Mutating a nanobody against a Stygiolobus DUF2226 domain-containing protein

Target, the DUF2226 domain-containing protein from Stygiolobus: MVELKNDERIFRFVMKFIELREKLGDNLIKVTLEENKNEIVVYVRDKVDFTIDSVKFKSIKEELKEKLTQINGVRKVIFEENKVKVFVDKIYPELFETVSVTVYEIGKEFGEEIEWEIEEIT

Starting nanobody binder, numbered sequentially along the chain: QVQLVESGGGLVQAGGSLRLSCTASGYTDNIYLMAWYRQAPGKERELVAAIARQGITAYADSVKGRFTISRDNTKNTVSLQMDSLKPEDTAVYYCNAKQYDVVLGLTYDFWGQGTQVTVSS

The predicted pose of the binder on its target:
């Protein structure tokens, strides 16, 4: 009889969560369960160099770097301490807005307030 | 859904100062950027200054060093301190707020009615 599948799924999630907390420590931001894909999504600060079956990792730093560097006029993205620094050719209205919304959107996805700076390359 | 009320415009002599203020009301959640734009007769509307939630600012080249944008998040108010005013700064100044819609993944723009700034020679 398999009508207790919810209890088994909850148990596996709890055991996986304990494992993730031990492996990740302060790198762990949050863990969510994607029920439509039966997949655990783990949100981290820095990318990890390992895999876990049925676990998808998302890194806030990797998402910021990837999306910010795709913006026309962004030349470089550096992470220092608790902030992301965005280096651009010139700060003009459309660029400033695009960087602002990109950082805000990622922050909402991860549940984080992201500190950032923007600076022209001399 | 977001209402912007501007104040502080007027007539001033060149070299003088004015302070514009704009207060946002209504559903103000997820406003990620507030800005001042201006439009002189026969010209297109242009960004003057912008401020993000975290206090990061950007300025048009023509106003750098003379204008200062600031934000009071507790009052949902943005201000523009305008010093060393020039006749070329004469325009209607508009407050703008950009709000992120988390459900739709879109940005909405809201605009104030504008306040006239006139700088005489």

All structures and binding effects here are computer predictions, not measurements.

1. Q: What does Arg53Leu do in the binder's CDR2? A: It is expected to leave affinity about the same. Leucine rests against target Tyr104 just as arginine does, suggesting that this contact needs no positive charge. The starting design remains the running best.

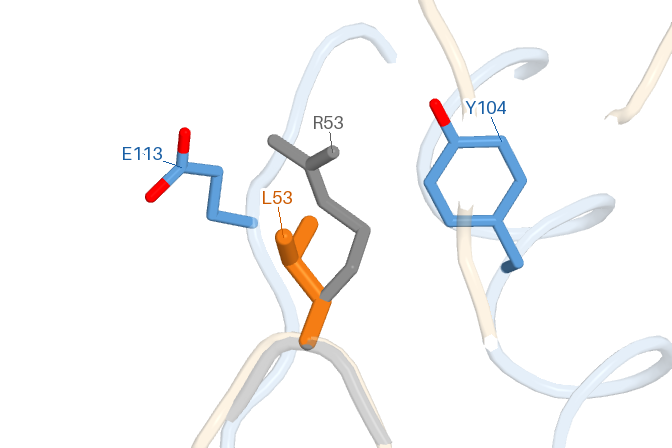
Arg53Leu near target Tyr104 and Glu113, with the old side chain gray, the new one orange and target residues blue. Only one of the repeated predictions is pictured each time, with dashes for its possible hydrogen bonds; the discussion ignores those that don't recur across predictions.

2. Q: How does Tyr100Pro fare in the binder's CDR3? A: It is expected to reduce affinity sharply and is dropped. Tyrosine lies against target Val101, Tyr104 and Glu105 and hydrogen-bonds to Glu105, whereas the proline variant cannot be placed reliably on the target. Proline probably removes a broad contact surface and may also distort the loop.

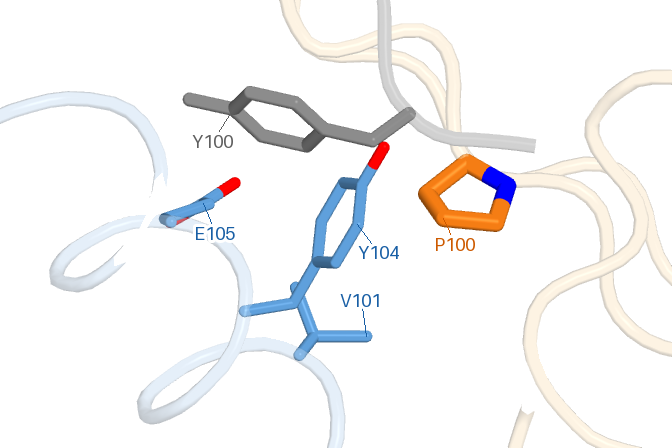
Tyr100Pro with target Val101, Tyr104 and Glu105.

3. Q: What follows from Asn30Phe in the binder's CDR1? A: Reduced affinity is expected, so asparagine stays. Its amide hydrogen-bonds to target Tyr104 and Lys108. Phenylalanine touches both residues but makes neither bond, and its nonpolar bulk apparently does not compensate.

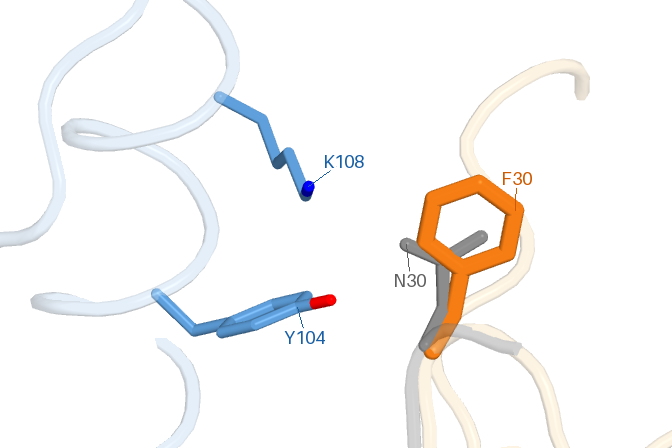
Asn30Phe with target Tyr104 and Lys108.

4. Q: What about Tyr32Arg, also in CDR1? A: This mutation is expected to reduce affinity greatly and is discarded. Tyrosine covers Ser100, Val101 and Tyr104 on a target helix; with arginine, no dependable bound arrangement emerges. A flexible, charged side chain probably suits this uncharged patch poorly.

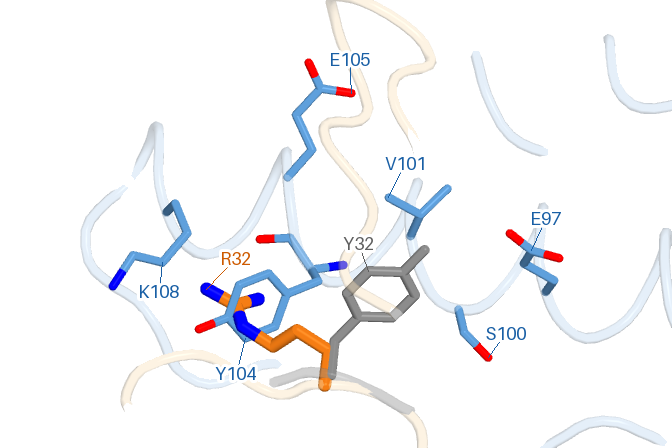
Tyr32Arg laid onto the earlier design's pose, with target Glu97, Ser100, Val101, Tyr104, Glu105 and Lys108.

5. Q: What is the effect of Gly105Lys in the binder's CDR3? A: It is expected to enhance affinity and joins the running best. Glycine has no consistent contact, and lysine only grazes target Glu105. Attraction between opposite charges may help, but so faint a contact does not fully explain the gain.

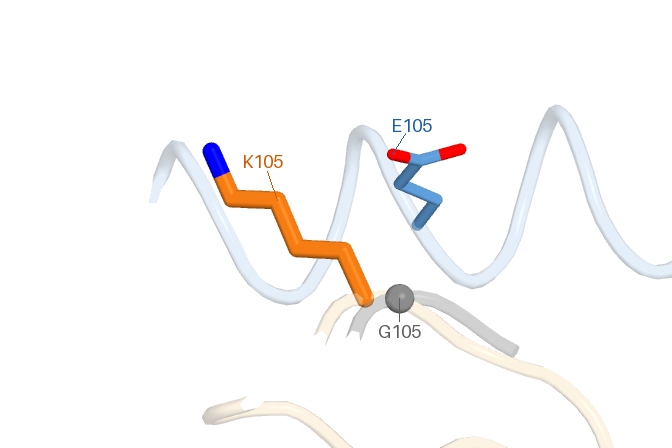
Binder Gly105Lys with target Glu105.

6. Q: How does Gln54Arg fare in the binder's CDR2? A: The change is expected to reduce affinity and is not kept. Glutamine touches target Trp116 and hydrogen-bonds to it and to the Ile114 backbone. Arginine instead contacts target Glu113 and forms a salt bridge with Glu115. In the loop as it stands, the charge pair seems worth less than the bonds given up.

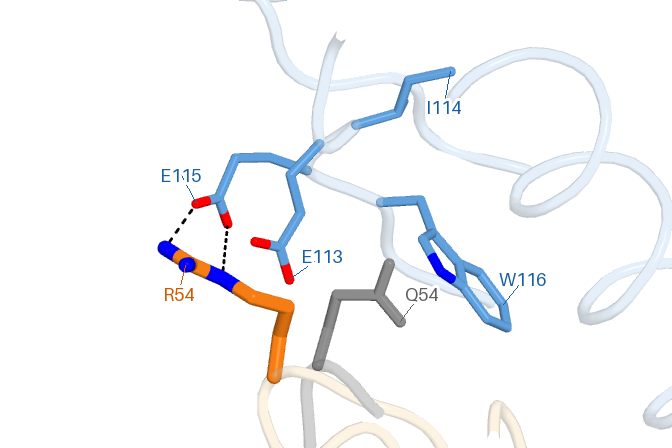
Gln54Arg with target Glu113, Ile114, Glu115 and Trp116.

7. Q: What does Ala58Leu do in the same loop? A: Enhanced affinity is expected, making this the new running best. Alanine reaches only target Phe96, while leucine also reaches Ile91 and Pro93. Fuller coverage of this hydrophobic patch likely outweighs two losses: the salt bridge from binder Asp61 to target Lys90, and the hydrogen bond from binder Tyr100 to target Glu105.

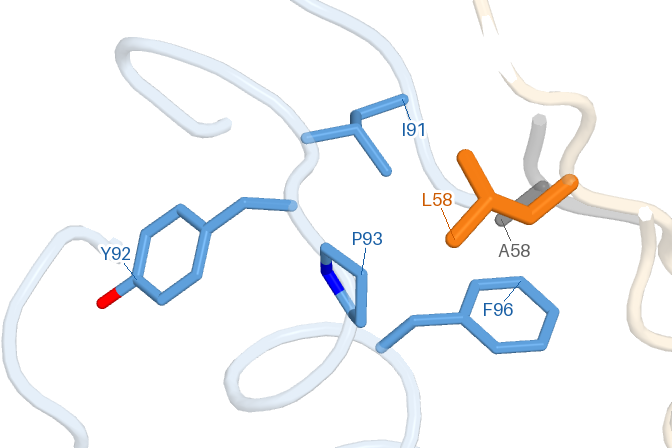
Ala58Leu with target Ile91, Tyr92, Pro93 and Phe96.

8. Q: What comes of Tyr32Phe in the binder's CDR1? A: Predicted affinity holds about level, and tyrosine stays. Phenylalanine covers the same target Ser100, Val101 and Tyr104, suggesting that the hydroxyl is dispensable. Binder Tyr100 also regains its contact with target Val101 and its hydrogen bond to Glu105, without evident net benefit.

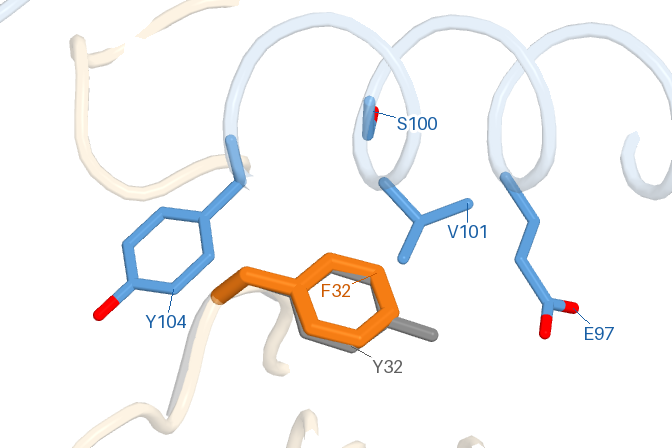
Tyr32Phe with target Glu97, Ser100, Val101 and Tyr104.

9. Q: How does the binder respond to Tyr100Asp in CDR3? A: The mutation is expected to reduce affinity and is set aside. Aspartate keeps tyrosine's contacts with target Tyr104 and Glu105 and adds Val101, but it brings a negative charge close to Glu105. Repulsion is a likely cause, perhaps compounded by losing the ring.

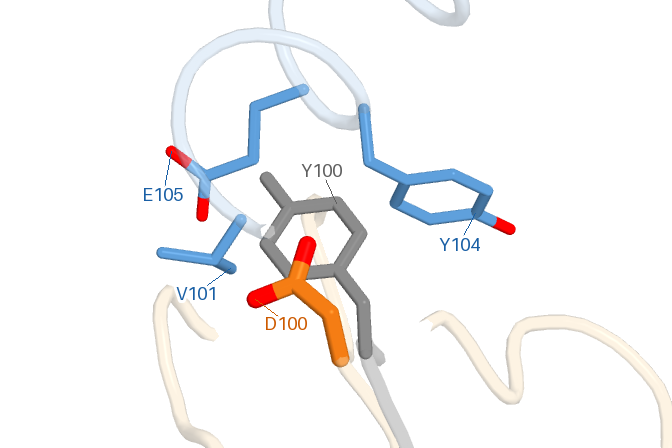
Tyr100Asp with target Val101, Tyr104 and Glu105.

10. Q: And Val102Asp, further along CDR3? A: Little change in affinity is expected, so valine remains. Both side chains lean on target Lys108. Aspartate forms no salt bridge with it, a reminder that neighboring opposite charges need not pair.

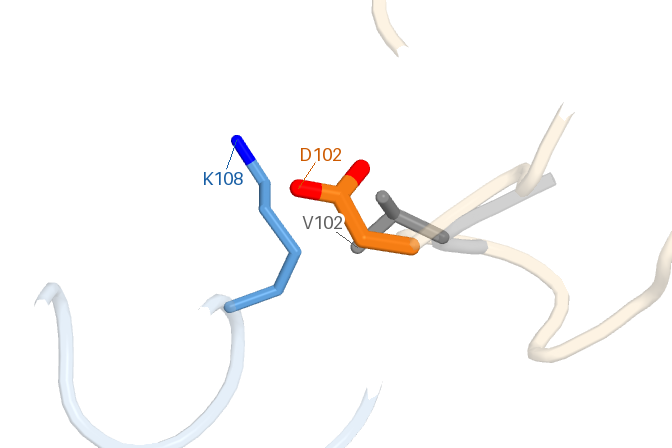
Val102Asp with target Lys108.

11. Q: What happens when the binder's CDR2 takes Ala52Pro, Gln54Arg and Ile56Pro together? A: The combination is expected to enhance affinity, and all three enter the running best. Pro52 adds target Phe96 to alanine's contact with Trp116. Pro56 keeps isoleucine's contacts with both and extends to target Glu117 and Ile118. Arg54 again trades glutamine's interactions for contact with target Glu113 and a salt bridge to Glu115, but now its backbone also hydrogen-bonds with Trp116, including a backbone-to-backbone bond. Binder Arg53 gains a salt bridge to target Glu113, while binder Leu33 and Leu58 lose target Phe96 and Ile91, respectively. The prolines may shape the loop to fit the target strand, accommodating an arginine that was unfavorable alone in round 6, but no single mutation can be credited.

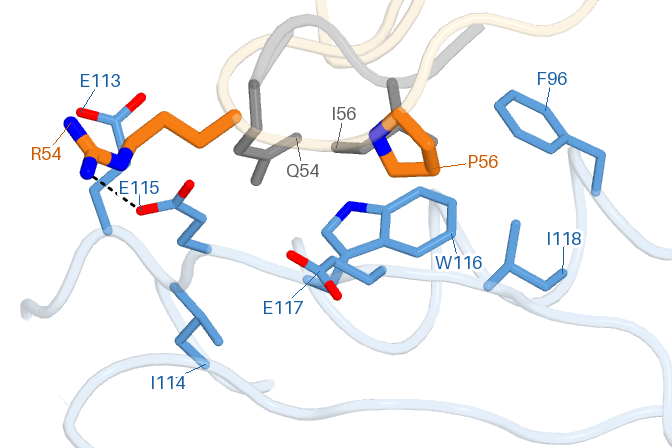
Gln54Arg and Ile56Pro with target Phe96 and Glu113 through Ile118.

12. Q: What do Pro52Ala, Arg53Ile and Arg54Gln do together in that loop? A: They are expected to leave affinity roughly unchanged and are not adopted. Ala52 keeps target Trp116 but loses Phe96, and Ile53 keeps target Tyr104 but loses the Glu113 salt bridge. Gln54 touches and hydrogen-bonds to target Trp116 in place of arginine's interactions. Binder Leu33 and Leu58 recover their lost contacts, while Pro56 loses target Glu117 and Ile118. Because Pro56 survives here, it may matter to the previous gain, whereas the two salt bridges appear replaceable.

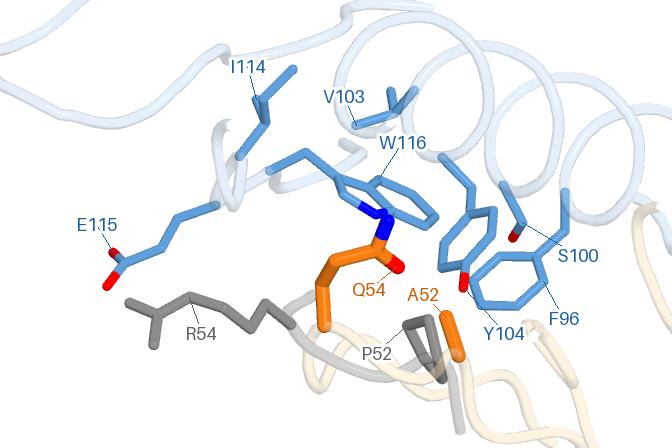
Arg54Gln and Pro52Ala with target residues including Phe96, Tyr104, Glu115 and Trp116.

13. Q: What is the effect of Tyr32Ile in the binder's CDR1? A: It is expected to reduce affinity, so tyrosine is retained. Isoleucine still meets target Ser100, Val101 and Tyr104, so the contacts alone do not explain the drop. A branched side chain may fit this helix surface less closely than a flat ring.

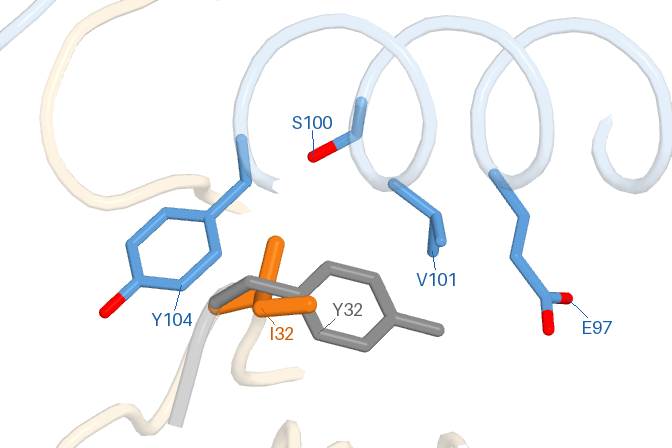
Tyr32Ile with target Glu97, Ser100, Val101 and Tyr104.

14. Q: What about Tyr100Phe in the binder's CDR3? A: Affinity is expected to stay much the same, and the running best stands. Phenylalanine preserves the contacts with target Tyr104 and Glu105 and adds Val101. Considered alongside proline and aspartate, it suggests that an uncharged ring matters more than the hydroxyl.

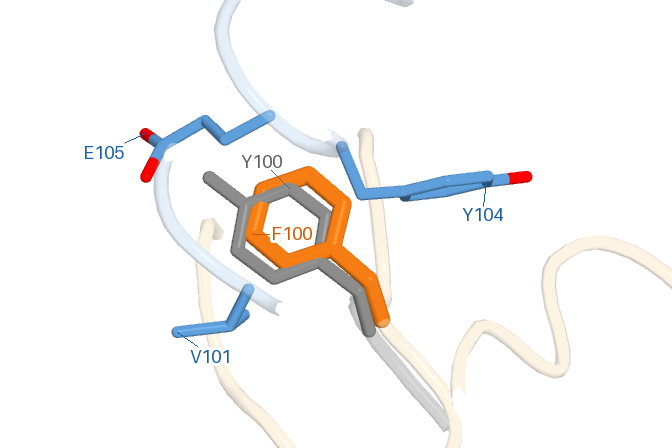
Tyr100Phe with target Val101, Tyr104 and Glu105.

15. Q: How does the binder fare with Tyr32Asn in CDR1 plus Arg54Phe and Leu58Tyr in CDR2? A: No clear change in affinity is expected, and none of the three is kept. Asn32 loses target Val101 but keeps Tyr104 and hydrogen-bonds to Ser100. Phe54 gives up the salt bridge, yet touches target Tyr104, Glu113 and Glu115 and retains a backbone hydrogen bond to Trp116. Tyr58 extends beyond target Phe96 to Ile91 and Pro93. Elsewhere, binder Leu33, Leu47 and Tyr100 gain target Ser100, Glu97 and Lys108, respectively, while binder Asn30 loses target Tyr104 and binder Pro52 loses target Phe96. Gains and losses may cancel, but the individual effects cannot be separated.

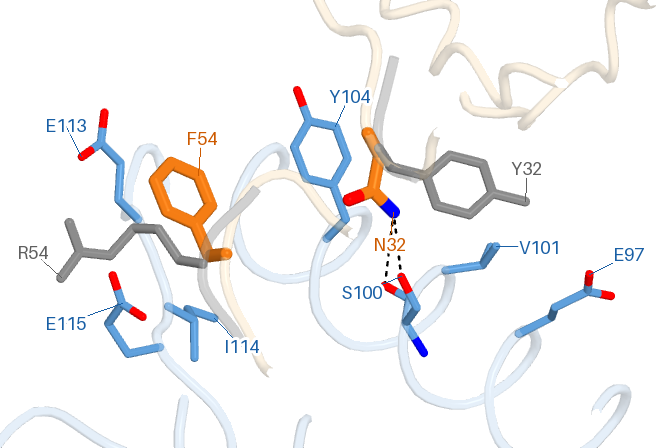
Arg54Phe and Tyr32Asn with target residues including Ser100, Tyr104, Glu113 and Glu115.

The overall best is the design from round 11, carrying Ala52Pro, Gln54Arg, Ile56Pro, Ala58Leu and Gly105Lys. Together these mutations are expected to enhance affinity greatly over the start, and the interface is predicted with confidence.

Final sequence: QVQLVESGGGLVQAGGSLRLSCTASGYTDNIYLMAWYRQAPGKERELVAAIPRRGPTLYADSVKGRFTISRDNTKNTVSLQMDSLKPEDTAVYYCNAKQYDVVLKLTYDFWGQGTQVTVSS

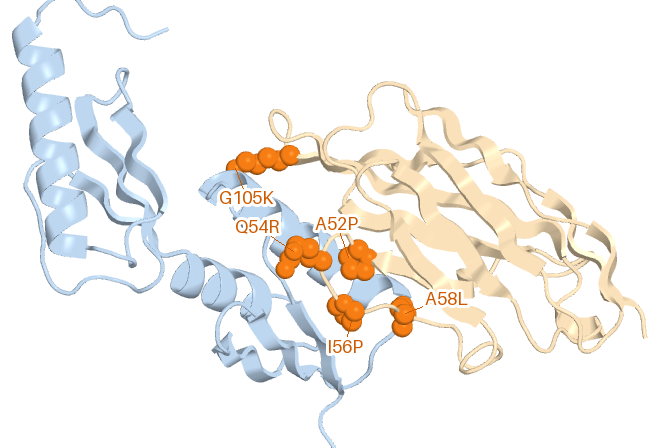
The whole final complex, with the target pale blue, the binder pale orange and side chains that differ from the start as orange spheres.

Against the target's helix, the predictions favor aromatic rings at binder positions 32 and 100, with tyrosine and phenylalanine serving about equally, and a hydrogen-bonding asparagine at 30. Binder Lys98 keeps its salt bridge to target Glu97, though its importance is untested. Near target Phe96 and Trp116, they favor a larger hydrophobic side chain such as leucine at binder position 58, along with Pro52, Arg54 and Pro56 as a set. Lysine is preferred to glycine at binder position 105, while 53 and 102 tolerate the changes tried. The predictions argue against proline or aspartate at 100, arginine or isoleucine at 32, phenylalanine at 30, and arginine at 54 without the accompanying loop changes.